Target: DUF4275 family protein, from Bacteria (the sequence may be one domain of it).

Target sequence: MRNEAVIHPGRVVRQFSEAEASQLADDWLAVFGKNRQGTNTKAYLWHVFSSGRYPSSAGAAAKRQYEQQAGMEFVVLSNDRKLAFVTDLLPGSSSLSDYYVFPPNLAWTMAFTHEDGWLGPYFARHPDFVKLDAENQFKVEKRRQAEAARRKGWA

Starting minibinder: GIKILMEYFKEKLKPFKDQLSKLSEEDLEKAYKVVEKVEKKEKPKLKDLKEEAEKQGLADTQATRQALMAIYDQFMEEFGNKEKFEEFIKKNQ

The two are predicted to dock like this:
Amino acid sequence: MRNEAVIHPGRVVRQFSEAEASQLADDWLAVFGKNRQGTNTKAYLWHVFSSGRYPSSAGAAAKRQYEQQAGMEFVVLSNDRKLAFVTDLLPGSSSLSDYYVFPPNLAWTMAFTHEDGWLGPYFARHPDFVKLDAENQFKVEKRRQAEAARRKGWA
Amino acid sequence: GIKILMEYFKEKLKPFKDQLSKLSEEDLEKAYKVVEKVEKKEKPKLKDLKEEAEKQGLADTQATRQALMAIYDQFMEEFGNKEKFEEFIKKNQ
């Protein structure tokens, strides 16, 4: 049992093993860190954004894009790549210092940094964002329709 | 001086050409000076870049932040610590 909240809002619906967290970090880098030559991603994954190697929004613009994202599940990955879990709501805060939020299909990512206010937060889209985000929105719409049917007794 | 560092890192920073080209030559020289001074610190931190950039009169824009980060990451990769950096400067006088 956890004695304190790791994220807010939402709750942890799945905890990943350390090996799975490491794989999630590799998957993240395969998308956002493909061209990471010359960046210090060993220290912080978000250096691909702060150096401009991968296009991103920063600060208030990043927060505005992040807050608009729809989804059923969100992966949270710690910067040290040892902790990862899934939440049921889009997180607004965490006890983690540097962490990354993204849907399981990596349609987008938010990077929260210990330097937020100057370097960060960053919001970035997968090159195939339109398709991947449409898949996420479709899942949310199907759940909304199913919930509405249950309330009307159609289920 | 600073032009030696700029020439030394010219090839290493080619992947960041688009980011660096947004700065004037004067501002790019200031960005290198900022990183040089921070790299000479015993325990450099990213917030040191912000503080030193203000001292050098470098405007706090996304373009300057990206340039500082690109240059700083290259300095850290190349030298890693104060002793190696100072050795490089001495050797290339």

All structures here are predicted and every binding outcome is inferred from them; nothing is measured.

## Candidate 1: K50I

Following K50I, in binder helix 4, predicted binding is greatly reduced. In the starting design the lysine lies against target W118, while the isoleucine variant has no reliable placement on the target. A long, positively charged side chain may suit the tryptophan ring better than a short, branched one. The start remains the working design.

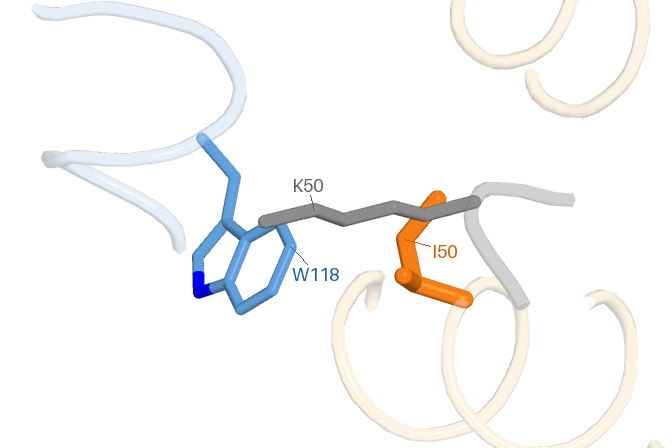
K50I beside target W118, with the old side chain in gray, the new one in orange and the target in blue. Only one of the repeated predictions is pictured each time, with dashes for its possible hydrogen bonds; a bond that most other predictions lack is treated as absent in the text.

## Candidate 2: P15A and F16S

Predicted binding after the loop changes P15A and F16S: reduced, so neither is kept. Binder P15 makes a backbone hydrogen bond to target R53, and binder F16 rests on target G38, T39, S51 and R53. Alanine only grazes the target, and serine hydrogen-bonds to R53 without covering the rest of the patch. Binder L46 and R65 also lose touch with target W46 and L119, respectively. The missing ring is a plausible cause, though the changes are not separated.

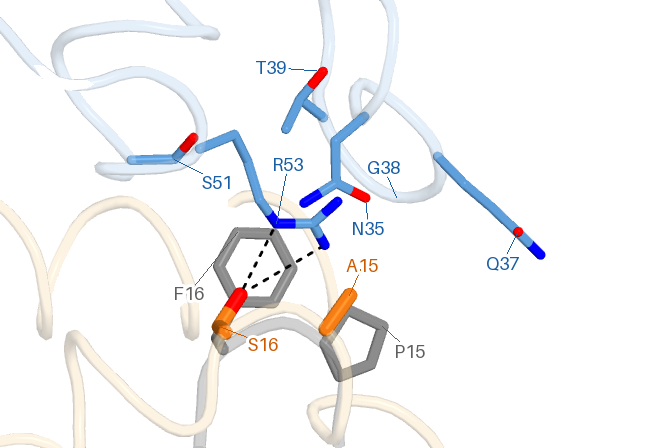
F16S and P15A with target N35, Q37, G38, T39, S51 and R53.

## Candidate 3: M69D and Q74L

With M69D and Q74L, both in helix 5, modelled binding comes out far weaker than for the working design. Binder M69 nestles among target H47, S50, S51 and L119, and binder Q74 hydrogen-bonds to the backbone of target G38. The variant cannot be placed with confidence. Aspartate would likely bury a charge, and leucine's side chain cannot hydrogen-bond, so either could be responsible. Both are dropped.

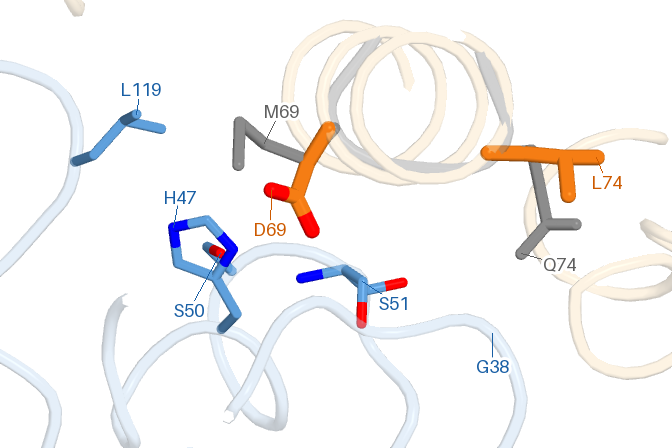
M69D and Q74L, laid onto the earlier design's pose, with target G38, H47, S50, S51 and L119.

## Candidate 4: E25K and L46E

The E25K and L46E mutant roughly preserves predicted binding, and the working design stays as it is. Position 25, in helix 3, has no stable target contact with either residue. In helix 4, L46 touches target W46 and E115. Glutamate reaches target Y44, W46, H47 and L119 and hydrogen-bonds to H47, but sits near the like charge of E115. That repulsion, and a lost contact between binder R65 and target L119, may offset the gains.

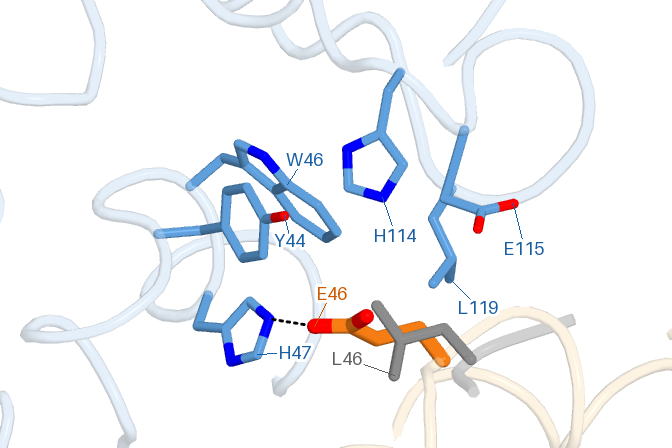
L46E with target Y44, W46, H47, H114, E115 and L119.

## Candidate 5: L46Q

Following L46Q, predicted binding is reduced, and leucine stays. Its contacts with target W46 and E115 give way to an uncertain binding mode. Glutamine is close to glutamate in shape, so the contrast with candidate 4 hints that the negative charge is useful here, although that candidate also carries E25K.

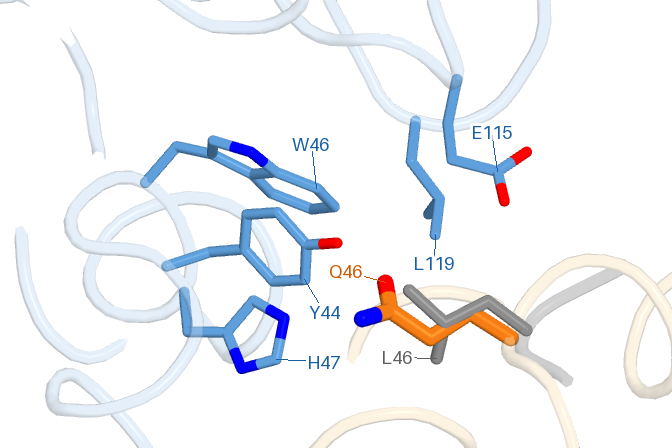
L46Q with target Y44, W46, H47, E115 and L119.

## Candidate 6: Q19N and K50N

Computed binding after Q19N and K50N: sharply reduced. Binder Q19, in helix 2, hydrogen-bonds to the backbone of target S51 and G52, and binder K50 meets target W118. With asparagine at both positions, no dependable complex emerges. The shorter side chains may fail to reach their partners, but replacing K50 could be enough by itself. Neither change is kept.

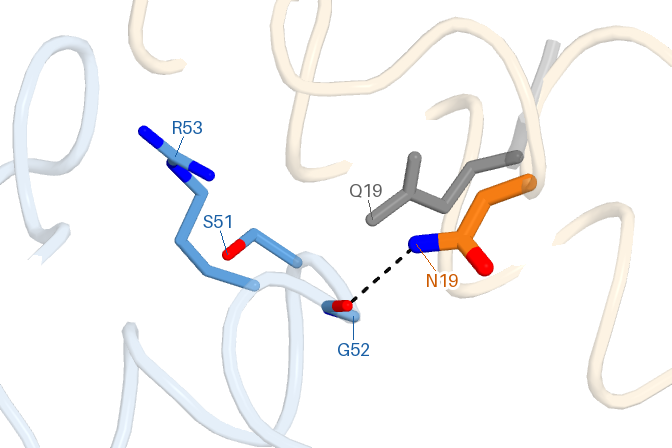
Q19N with target S51, G52 and R53.

## Candidate 7: K47R and E77N

With K47R and E77N, predicted binding comes out stronger than for the working design, and both are carried forward. In helix 4, K47 only brushes target E115, whereas arginine forms a salt bridge with it and also lies against target W118. In helix 5, E77 has no steady contact, and asparagine lightly touches target G38, T39 and N40. Arginine's long reach and broad charged tip plausibly help, but this pair does not isolate its share.

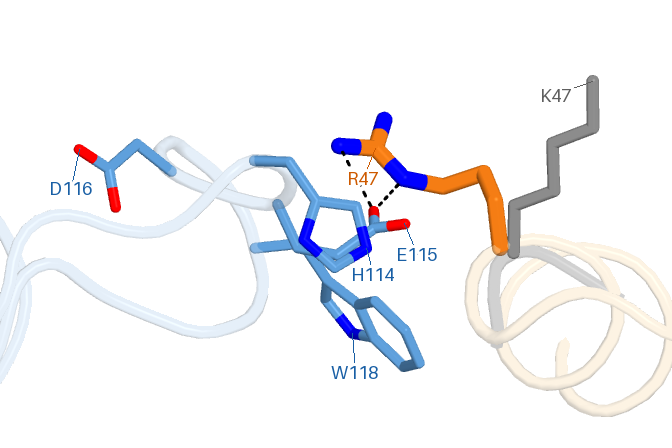
K47R with target H114, E115, D116 and W118.

## Candidate 8: Q19E and K50T

The Q19E and K50T mutant has greatly diminished predicted binding and is set aside. It finds no convincing position, leaving the old contacts with target S51, G52 and W118 unsupported. Glutamate lacks the amide with which glutamine can donate hydrogen bonds to a backbone, and threonine has neither lysine's length nor its charge. Either loss could matter.

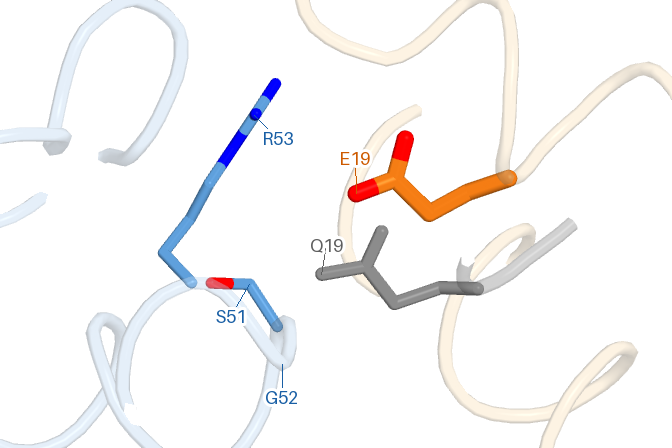
Q19E with target S51, G52 and R53.

## Candidate 9: Q66E and D73K

Following Q66E and D73K, in helix 5, modelled binding falls steeply. Binder Q66 sits against target S51 and G52, while binder D73 touches target T39 and hydrogen-bonds to target H47 and the N40 backbone. The variant's placement is unresolved. Lysine's side chain cannot accept hydrogen bonds as aspartate's does, and glutamate brings a charge to an uncharged patch, so both may contribute. Neither is retained.

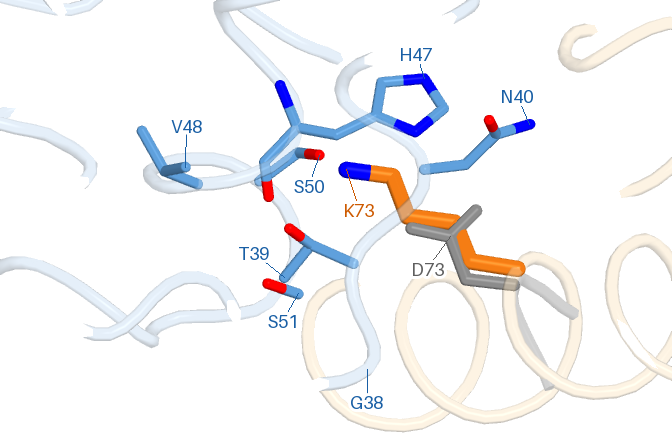
D73K, laid onto the earlier design's pose, with target G38, T39, N40, H47, V48, S50 and S51.

## Candidate 10: R47V

Expected binding after R47V: reduced, so arginine stays. Valine only skims target E115 and W118, and the salt bridge to E115 disappears. This single change shows that position 47 matters, probably because a long, positive side chain can pair with the target's glutamate.

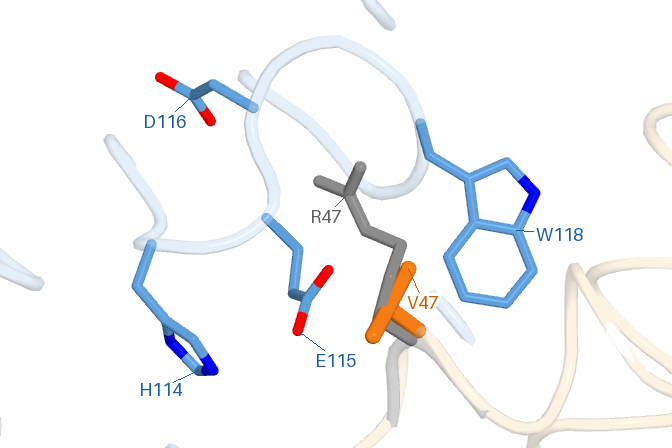
R47V with target H114, E115, D116 and W118.

## Candidate 11: L49G and M69H

With L49G and M69H, computed binding comes out far weaker than for the working design, and both are discarded. Binder L49 touches target W118, and binder M69 fills the space by target H47, S50, S51 and L119. The variant yields no trustworthy arrangement. Glycine removes a hydrophobic side chain and may loosen helix 4, while histidine's rigid, polar ring may fit less well than flexible methionine.

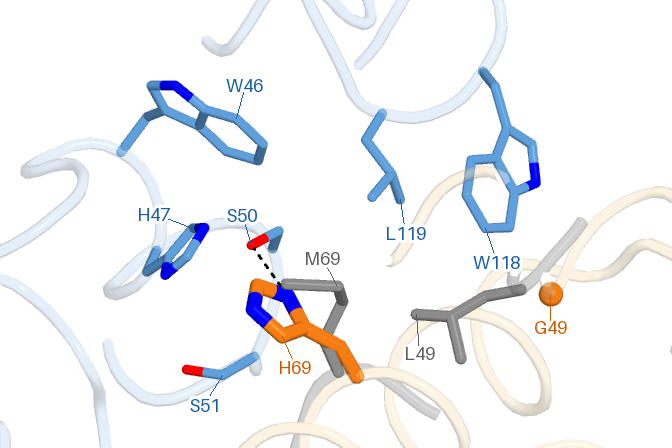
M69H and L49G with target W46, H47, S50, S51, W118 and L119.

## Candidate 12: Q74N

The Q74N mutant shows enhanced predicted binding and becomes the working design. Asparagine keeps glutamine's hydrogen bond to the backbone of target G38 and also settles against that residue. Glycine has no side chain to shield its backbone, and the shorter amide seems to fit more snugly there.

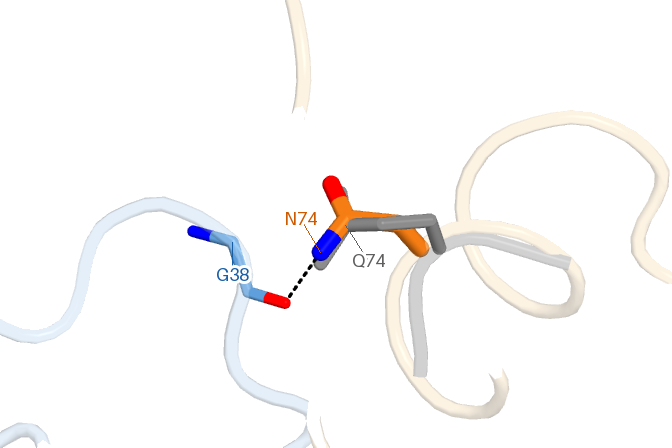
Q74N with target G38.

## Candidate 13: K50I and Q66F

Following K50I and Q66F, predicted binding is much reduced, and neither is adopted. The original residues touch target W118 and the target's S51 and G52, respectively; the new contacts cannot be read reliably. K50I already causes a large predicted loss alone, so this says little about phenylalanine at 66.

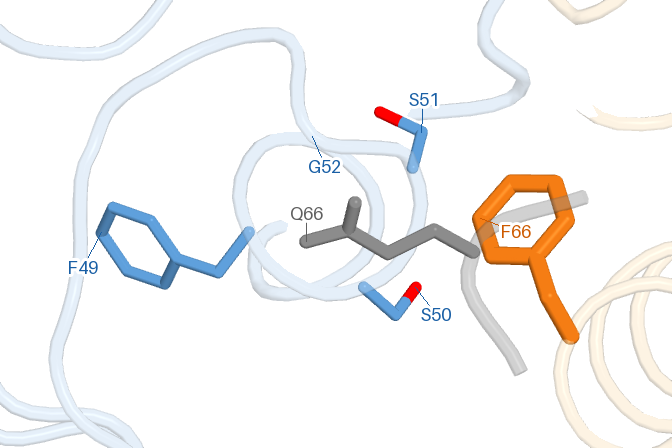
Q66F with target F49, S50, S51 and G52.

## Candidate 14: R47K and R65N

Modelled binding after R47K and R65N: reduced, so both arginines stay. Lysine at 47 loses the salt bridge and scarcely reaches target E115. In helix 5, asparagine at 65 still touches target W118 and L119, but hydrogen-bonds to the W118 side chain instead of its backbone. Binder D60 loses its own bond to W118, perhaps through competition for the ring's NH. Either change could explain the decline.

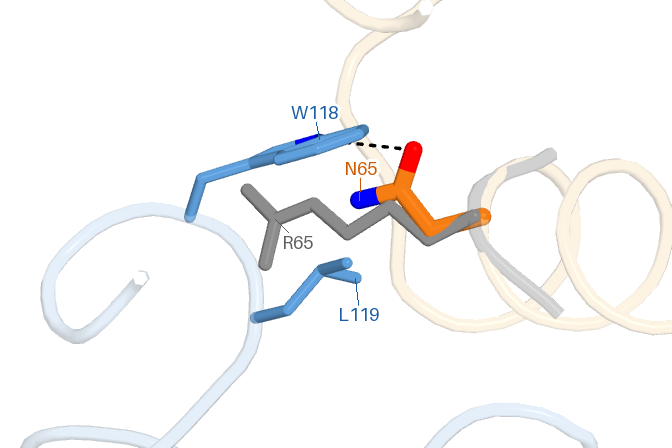
R65N with target W118 and L119.

## Candidate 15: F16Y

With F16Y, predicted binding comes out weaker than for the working design, and phenylalanine is retained. Tyrosine gains a hydrogen bond to the backbone of target Q37 and stays against target R53, but gives up target G38, T39 and S51. Accommodating the hydroxyl appears to shift the ring, costing more than the new bond returns.

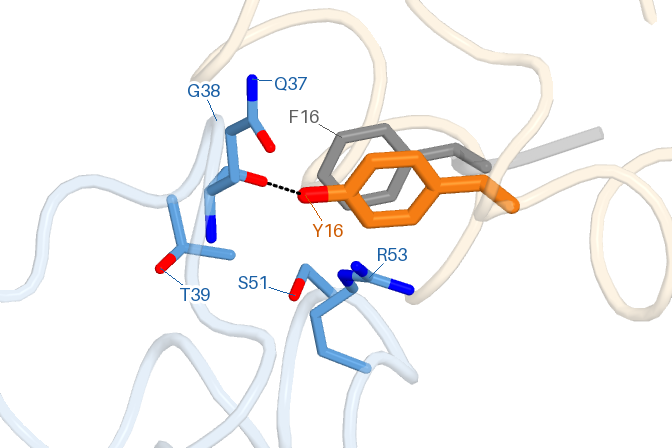
F16Y with target Q37, G38, T39, S51 and R53.

## Candidate 16: G1S and L46E

The G1S and L46E mutant has enhanced predicted binding, and both changes join the working design. The binder's first residue makes no lasting target contact before or after. Binder L46 touches target W46, H47 and E115; glutamate lies against target Y44, W46, H47 and L119 and hydrogen-bonds to both H47 and H114, despite the nearby negative E115. Binder Q19 gains a bond to the target S51 backbone, and the backbone of binder R47 gains one to target E115.

L46E brings no clear gain in candidate 4, so context seems to matter. Binder R47 may now temper the charge of target E115, and the bond to target H114 is new. A contribution from G1S cannot be excluded, though the contacts suggest none.

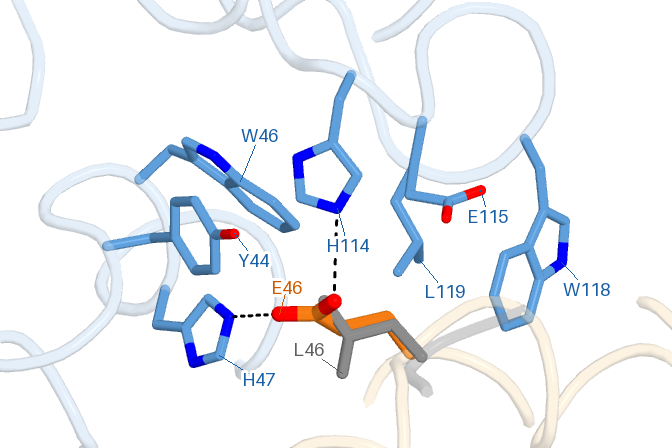
L46E with target Y44, W46, H47, H114, E115, W118 and L119.

## Candidate 17: E46R and D60I

Following E46R and D60I, computed binding drops severely, and the working design is unchanged. Binder E46 hydrogen-bonds to target H47 and H114, and binder D60, in a loop, to target W118. The variant has no well-defined bound position. Neither new side chain can replace a carboxylate as a hydrogen-bond acceptor, which may outweigh any attraction between arginine and target E115.

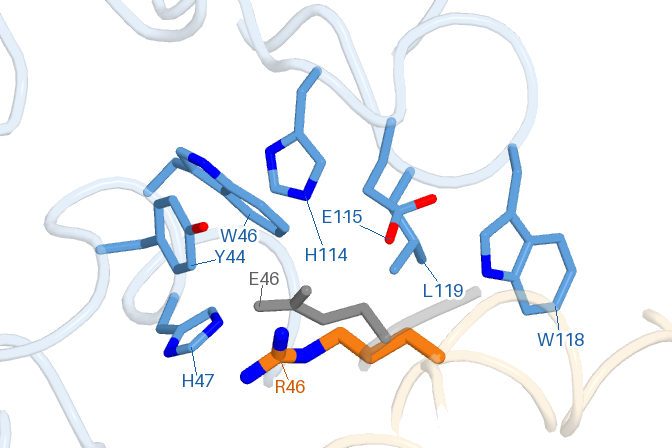
E46R with target Y44, W46, H47, H114, E115, W118 and L119.

## The resulting design

The best design is candidate 16, which carries G1S, L46E, K47R, Q74N and E77N. It is predicted to bind far better than the start, with a confidently modelled interface in which binder N77 also hydrogen-bonds to the backbone of target G38.

Final sequence: SIKILMEYFKEKLKPFKDQLSKLSEEDLEKAYKVVEKVEKKEKPKERDLKEEAEKQGLADTQATRQALMAIYDNFMNEFGNKEKFEEFIKKNQ

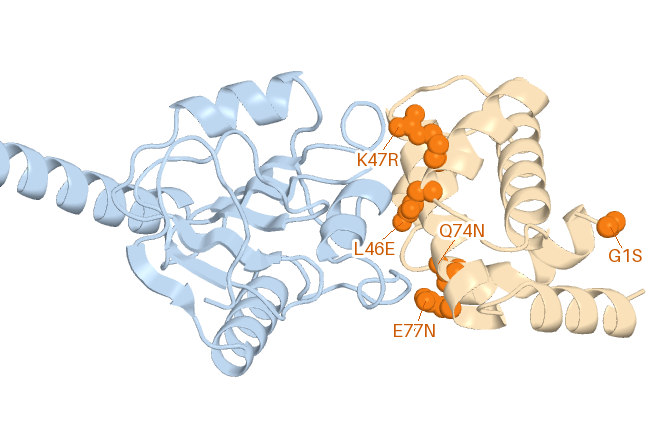
The whole final complex, with the target in pale blue, the binder in pale orange and side chains that differ from the start as orange spheres.

## What this target wants

On binder helix 4, the predictions favor lysine at 50 against target W118, arginine at 47 paired with target E115 and, in that setting, glutamate at 46 bonding to target H47 and H114. Binder L49, D60 and R65 also contact W118. At binder position 16 they favor phenylalanine, spanning target G38, T39, S51 and R53, and at 74 the short amide of asparagine against target G38.

Support elsewhere comes only from paired changes. It points to flexible, hydrophobic methionine at binder position 69, an acceptor such as aspartate at 73 for target N40 and H47, neutral amides at 19 and 66 beside target S51 and G52, and asparagine at 77 near target G38.

The predictions argue against shortening binder residues 47 or 50, placing glutamine at 46, or trading the broad contact at 16 for a hydrogen bond. Less directly, they disfavor polar residues at 69 and positive charges at 46 or 73.